Scientist: The target is a DUF302 domain-containing protein from Parvularcula: MKKAIAAALGVALLAACSGDAPGPRPGDVAVEPQALAPRYVTEPSRFDHDETMRRLYEALDQRDLTVFAVIDHAAGAAQAGLELPEATVVIFGSPAFGTPLMQRDPLMAAELPLRAAVYQDKDGQVSVATTSILAMTRAYPALSEESQRLTRIRGNLDAIVREATGRER

The starting nanobody, numbered sequentially along its chain, is: QVQLQESGGGLVQAGGSLRLSCAASGTGYRLPVMGWYRQAPGKQREWVAGILDSGSTEYADFVKGRFTISRDNAKNTVFLQMNSLKPEDTAVYYCNRALRLGSEGYDPWGKGTQVTVSS

Predicted starting complex, target first:
Amino acid sequence: MKKAIAAALGVALLAACSGDAPGPRPGDVAVEPQALAPRYVTEPSRFDHDETMRRLYEALDQRDLTVFAVIDHAAGAAQAGLELPEATVVIFGSPAFGTPLMQRDPLMAAELPLRAAVYQDKDGQVSVATTSILAMTRAYPALSEESQRLTRIRGNLDAIVREATGRER
Amino acid sequence: QVQLQESGGGLVQAGGSLRLSCAASGTGYRLPVMGWYRQAPGKQREWVAGILDSGSTEYADFVKGRFTISRDNAKNTVFLQMNSLKPEDTAVYYCNRALRLGSEGYDPWGKGTQVTVSS
């Protein structure tokens, strides 16, 4: 409980008084807000990025899941001369979990293997995001025949996220 | 706890080859990201090569084409085949788990294995 509010004296945003920031140009991607079902389940971590990553690897190992790729977006940004807070994607899975889903609908090859992102927002908060199995099931009706398997996969992902973030429930 | 032990170092003439091994022990725990690192006297430890559970590999530029990292998951062992060795490859070599390819090892460092390349 606490509510220690930092009264920031923040002052002054520099007003862009003399800026002539251009509006969108012809051909730009138009972005309009829409109410969409979340494609990802996210959970804030009690730990920093590196400790969250270590915990994530332990949770995957305890479940005998293979790590296929680790993508370090912050390192990639730095190589391009850009800045990005820590953002790391772990692509993981197992043929035993993924193959039956692809047998039901081959387009599942575009969704698998599953992934988790460990990332830090502008306020320094680290979070873990994983694929929403509920959203995936709604997008792929042929998977209805695999409902028990998908329920187990969702339970495993929820446990992996809780263990990685320290957010027990 | 995972225990890591490096071996296979030695003295070799320039142009020669060595194969380093990194044996991991501990209760059934696999290491999803493994790296080889080296430290020459008076220098900082630097990443040499990395390998994933899947067998995908990456290499530091200064060893590309000469070194090959591999793993045998059944034996919990990671290898570094070093060919075309140069005197500047002289260093103590270490293996470790990593959070990302190219990042620092996150376990306490072991003793390493000395590689000495004579001209």
């Amino acid at each position: 409980m606490k509510k220690a509010i930092a009264a920031a004296l923040g002052v002054a945003l520099l007003a862009a008084c003399s800026g002539d920031a251009p509006g969108p140009r012809p051909g730009d991607v138009a972005v309009e807000p829409q109410a969409l079902a979340p494609r990802y389940v996210t959970e804030p971590s009690r730990f920093d990025h590196d400790e969250t990553m270590r915990r994530l690897y332990e949770a995957l190992d305890q479940r005998d899941l293979t790590v296929f790729a680790v993508i370090d977006h912050a390192a990639g940004a730095a190589q391009a001369g850009l800045e990005l807070p820590e953002a790391t994607v772990v692509i993981f899975g197992s043929p035993a979990f993924g193959t039956p889903l692809m047998q039901r609908d081959p387009l599942m090859a575009a969704e698998l293997p599953l992934r988790a992102a460990v990332y830090q927002d502008k306020d320094g908060q680290v979070s873990v995001a994983t694929t929403s199995i509920l959203a995936m099931t709604r997008a792929y009706p042929a998977l209805s025949e695999e409902s028990q398997r998908l329920t187990r996969i969702r339970g495993n992902l929820d446990a992996i996220v809780r263990e990685a973030t320290g957010r027990e429930r | 706890q995972v225990q890591l032990q490096e071996s296979g170092g030695g003295l070799v003439q320039a142009g020669g080859s060595l194969r380093l091994s990194c044996a991991a022990s501990g209760t059934g725990y696999r290491l999803p990201v493994m790296g080889w690192y080296r430290q020459a006297p008076g220098k900082q430890r630097e990443w040499v090569a990395g390998i994933l559970d899947s067998g995908s590999t990456e290499y530091a530029d200064f060893v590309k084409g000469r070194f090959t990292i591999s793993r045998d998951n059944a034996k919990n062992t990671v290898f570094l085949q070093m060919n075309s060795l140069k005197p500047e490859d002289t260093a103590v070599y270490y293996c470790n788990r990593a959070l990302r390819l190219g990042s620092e090892g996150y376990d306490p460092w072991g003793k390493g294995t000395q590689v000495t390349v004579s001209s």

Where does it sit?

Colleague: Across a target helix running through D50, R54, Y57 and D61, a strand from T66 to D72, and nearby loop and strand residues. All structures and changes in binding here are computed, not measured.

Scientist: The first round makes S56->A in CDR2, with R100->K and Y106->A in CDR3. What is the predicted consequence?

Colleague: Enhanced binding, so this becomes the current lead. K100 keeps arginine's salt bridges to target D72 and E86 but loses the one to D50. A106 gives up packing against target R54, while position 56 still only grazes target F68. These contacts don't explain the gain.

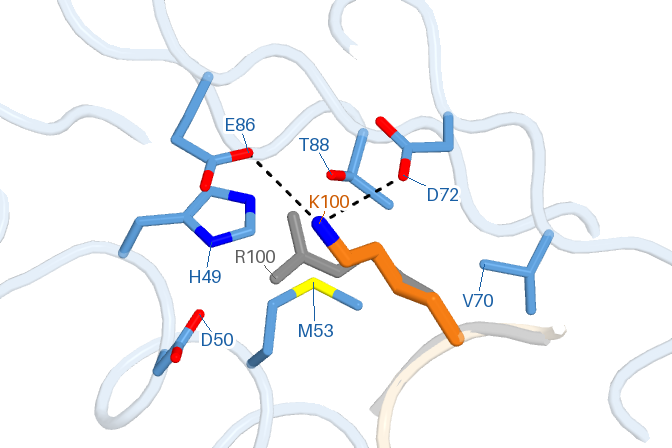
R100->K near target D50, D72 and E86, with the old side chain gray, the new one orange and target residues blue. Each close-up shows one of several predicted models, with close polar atoms joined by dashes; some don't hold up in repeat predictions, and the text doesn't count them.

Scientist: Do R30->N in CDR1 and S54->L in CDR2 tend to improve or spoil binding?

Colleague: They are predicted to spoil it badly, leaving no reliable docking, so the lead stays. R30 pairs with target D61, and S54 lies against target F68. Lost charge or added bulk could be responsible.

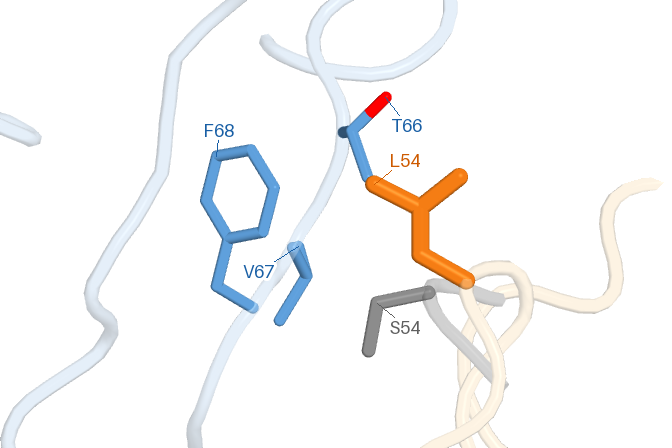
S54->L, overlaid on the earlier pose, beside target T66, V67 and F68.

Scientist: Does L31->V in CDR1, with L99->Q in CDR3, improve recognition?

Colleague: No, predicted recognition worsens sharply, and the pair is dropped. Both leucines rest on target Y57, and L99 also lies along target D50 and R54. The variant can't be placed with confidence, perhaps because shorter or more polar side chains cover that surface poorly.

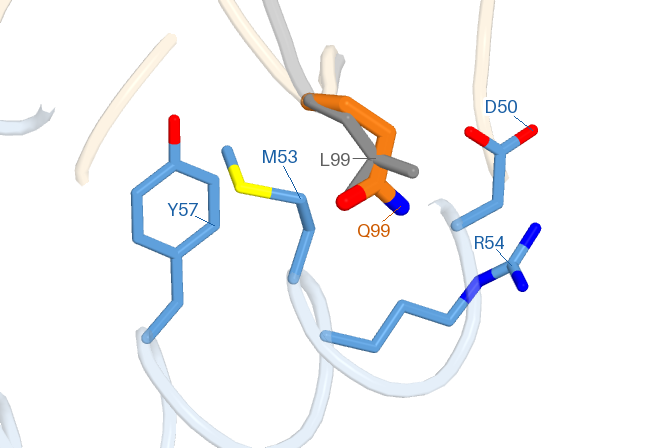
L99->Q, overlaid on the earlier pose, among target D50, M53, R54 and Y57.

Scientist: Summarise the effect of L31->Y with D53->N in CDR2.

Colleague: Stronger predicted binding, and a new lead. Y31 packs on target Y57 as leucine did. Where D53 simply rested against target V67, N53 hydrogen-bonds to the backbone of L65 and V67 and touches T66. Binder S54 also gains a hydrogen bond to that V67, and R30 switches its salt bridge from target D61 to D64. Asparagine can donate hydrogen bonds where aspartate cannot, which plausibly suits exposed backbone, though Y31 may contribute too.

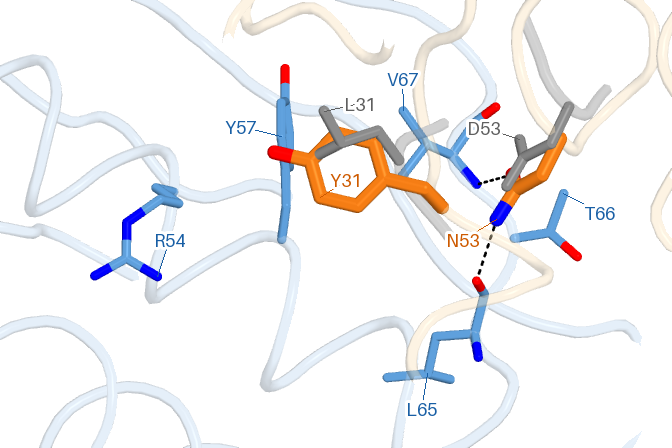
D53->N and L31->Y with target Y57, L65, T66 and V67.

Scientist: Does S54->T alone help or hurt?

Colleague: It hurts in the model, so serine stays. Threonine still lies against target F68 but loses the hydrogen bond to V67, and binder V33 slips off target Y57. The extra methyl may disturb a close fit against the strand.

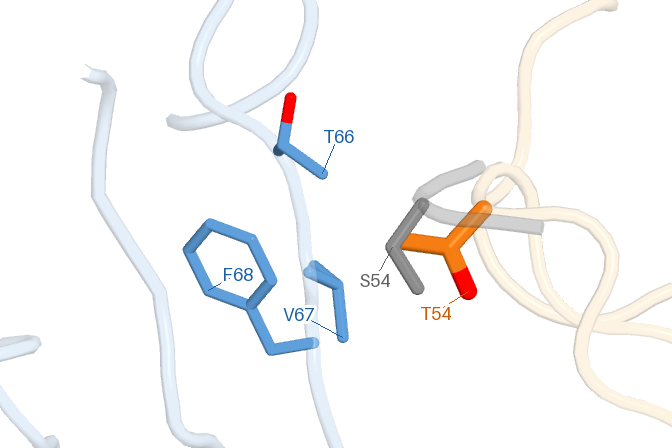
S54->T beside target T66, V67 and F68.

Scientist: Is recognition better with Y31->V and, in CDR2, L52->V?

Colleague: No, it is predicted to be far worse, and neither is kept. In the lead, Y31 meets target Y57, and L52 covers target V67, F68 and A69. No convincing complex emerges, possibly because valine lacks the reach at one or both positions.

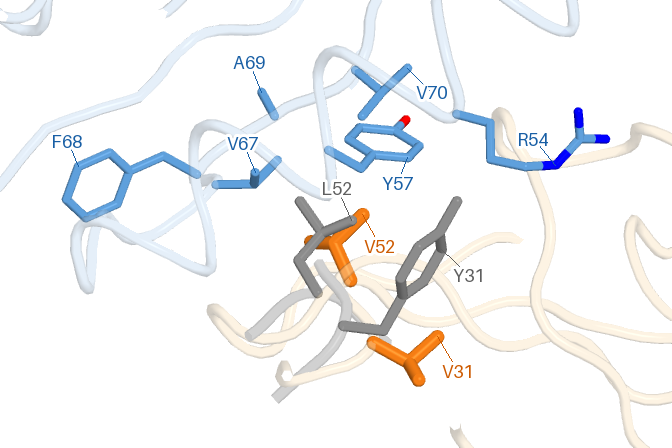
L52->V and Y31->V with target Y57, V67, F68 and A69.

Scientist: What follows from N53->T with A98->L in CDR3?

Colleague: Greatly reduced binding is expected, with no trustworthy placement, so the lead stands. Threonine removes the amide that bonds to the backbone of target L65 and V67. Leucine adds bulk where A98 only brushes target Y57. Either could upset the fit.

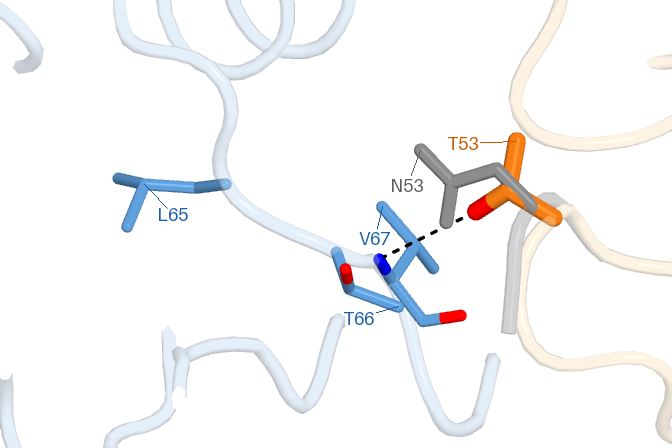
N53->T beside target L65, T66 and V67.

Scientist: Which way does P32->I in CDR1, with L99->G, move binding?

Colleague: Steeply down in the prediction, and both are discarded. P32 sits against target Y57 and V67, while L99 spans target D50, M53, R54 and Y57. Glycine removes that side chain, and losing proline may loosen CDR1. The docking is too uncertain to show new contacts.

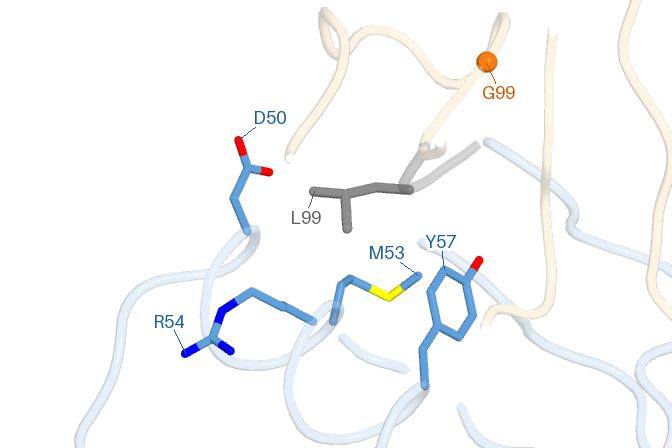
L99->G, overlaid on the earlier pose, among target D50, M53, R54 and Y57.

Scientist: Does R30->Q improve recognition?

Colleague: No, computed recognition worsens, and arginine remains. The salt bridge to target D64 goes, and Q30 makes a backbone hydrogen bond to target D61 instead. A positive charge probably suits this acidic end of the helix better than a neutral amide.

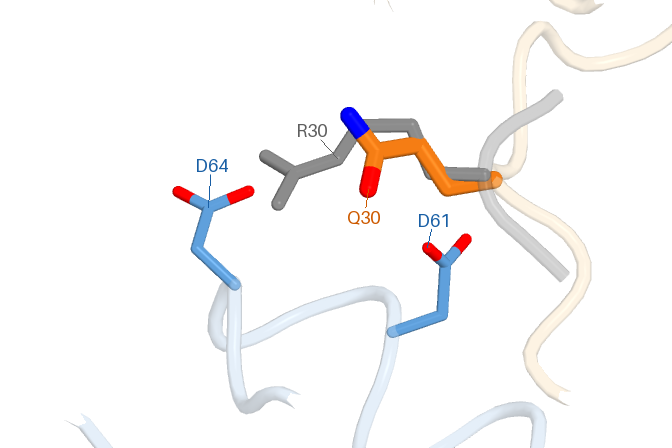
R30->Q near target D61 and D64.

Scientist: Sum up Y29->S in CDR1 with A106->Y.

Colleague: Enhanced binding is predicted, making this the current lead. Position 29 hardly reaches target D61 with either side chain. The restored Y106 packs against target R54, where alanine had no lasting contact. An aromatic ring suits arginine's flat, charged group, but this round doesn't separate the two replacements.

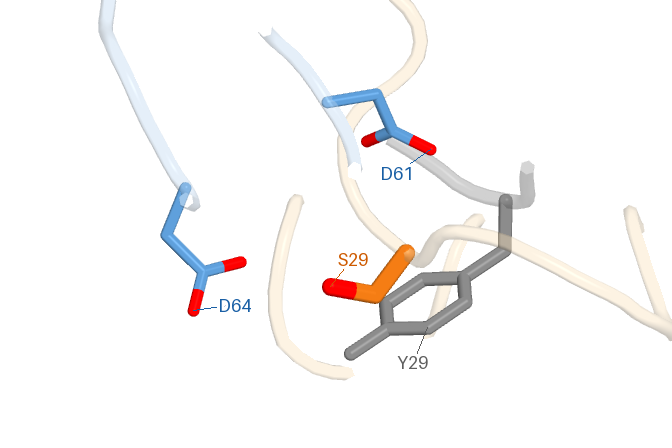
Y29->S near target D61 and D64.

Scientist: Do P32->E and L99->K tend to improve or spoil binding?

Colleague: They spoil it severely in the model, which finds no dependable pose, so the lead is unchanged. Both put charges where nonpolar side chains meet target Y57 and its neighbours. Burying charge is costly, which may outweigh any attraction between K99 and target D50.

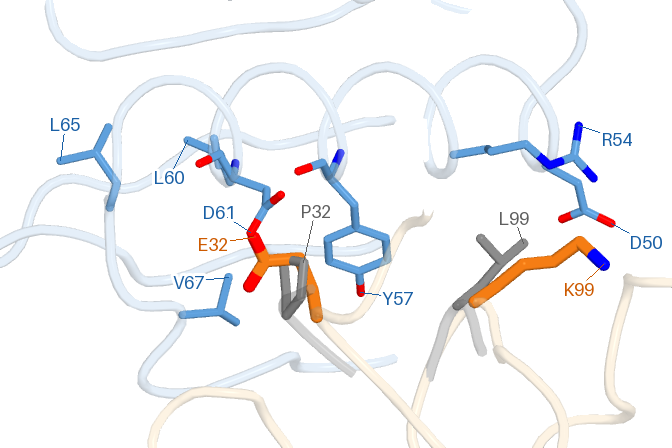
L99->K and P32->E with target D50, R54, Y57, D61 and V67.

Scientist: Does L52->D give better recognition?

Colleague: No, predicted recognition falls a long way, and leucine stays. L52 packs on target A69, whereas aspartate only skims A69 and V70. Binder Y31 and V33 also lose contact with target Y57. A carboxylate seems ill suited to this hydrophobic stretch.

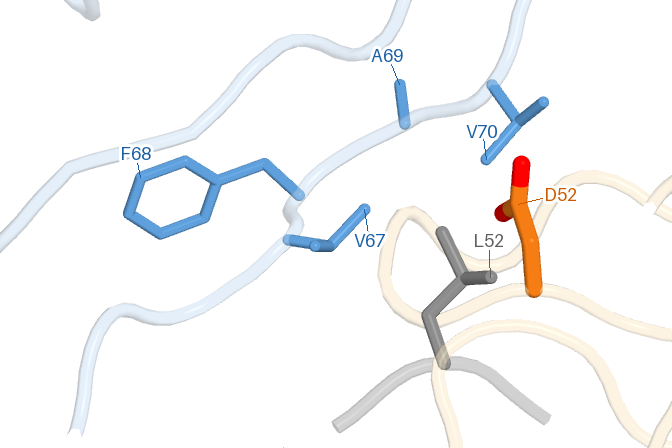
L52->D beside target V67, F68, A69 and V70.

Scientist: And the consequence of L52->F?

Colleague: Much weaker predicted binding, so it is set aside. The ring touches more of the target, adding V67 and V70 to A69. But binder N53 loses its hydrogen bond to target L65 and its packing on T66. I infer that the bulk displaces its neighbour, so size matters here as well as hydrophobicity.

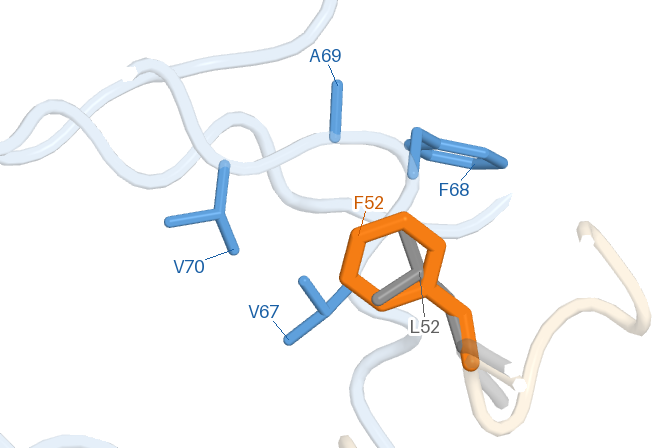
L52->F beside target V67, F68, A69 and V70.

Scientist: Is S29->F, with R97->I in CDR3, a help or a hindrance?

Colleague: A major hindrance by prediction, and the lead holds. S29 scarcely meets target D61, while R97 forms a salt bridge with target E58. The variant has no credible docking. Since the lead once carried tyrosine at 29, I suspect the lost charge more than the ring, though neither is isolated.

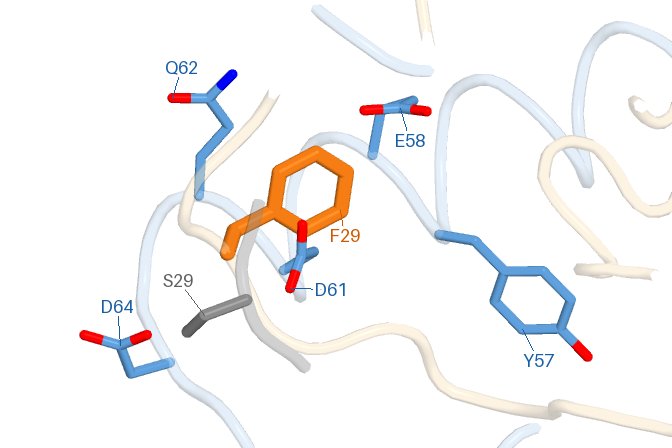
S29->F, overlaid on the earlier pose, near target E58, D61 and D64.

Scientist: Does V33->L in CDR1 improve recognition?

Colleague: Yes, predicted recognition improves, and it takes the lead. Leucine actually touches target Y57 less than valine did. Elsewhere, binder T27 gains a hydrogen bond to target D61, Y31 packs on that same aspartate, and L52 reaches target V67. The benefit looks indirect, perhaps through a resettling of the loops.

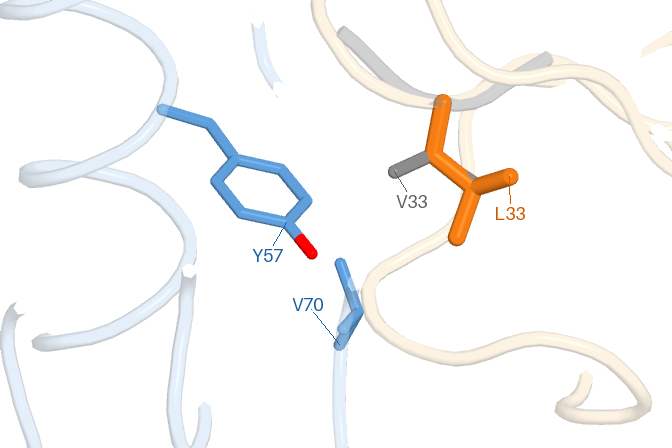
V33->L near target Y57 and V70.

Scientist: Which design is best overall?

Colleague: That one, predicted to bind far better than the start, with a confidently modelled interface. It carries Y29->S, L31->Y, V33->L, D53->N, S56->A and R100->K, with Y106 restored: QVQLQESGGGLVQAGGSLRLSCAASGTGSRYPLMGWYRQAPGKQREWVAGILNSGATEYADFVKGRFTISRDNAKNTVFLQMNSLKPEDTAVYYCNRALKLGSEGYDPWGKGTQVTVSS

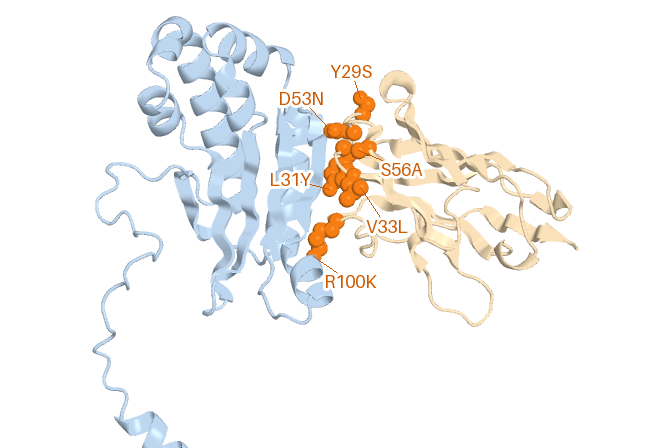
The final complex, target pale blue and binder pale orange, with side chains that differ from the start as orange spheres.

Scientist: So what does this target want from a binder?

Colleague: The predictions favor nonpolar cover around target Y57, supplied by binder Y31, P32 and L99, with leucine behind at 33. Along the target strand, they favor leucine at binder 52, then asparagine at 53 and a small serine at 54 to hydrogen-bond with the backbone. At the edges, they favor positive residues facing target acids, R30 near D64 and K100 at D72 and E86, and probably R97 near E58. Y106 lies against target R54, and CDR1 hydrogen-bonds to target D61.

They argue against aspartate or phenylalanine at binder 52, extra bulk at 54, and losing the charge at 30. Replacing P32 or L99, or putting valine at 31, also looks risky, though those changes only appear in pairs.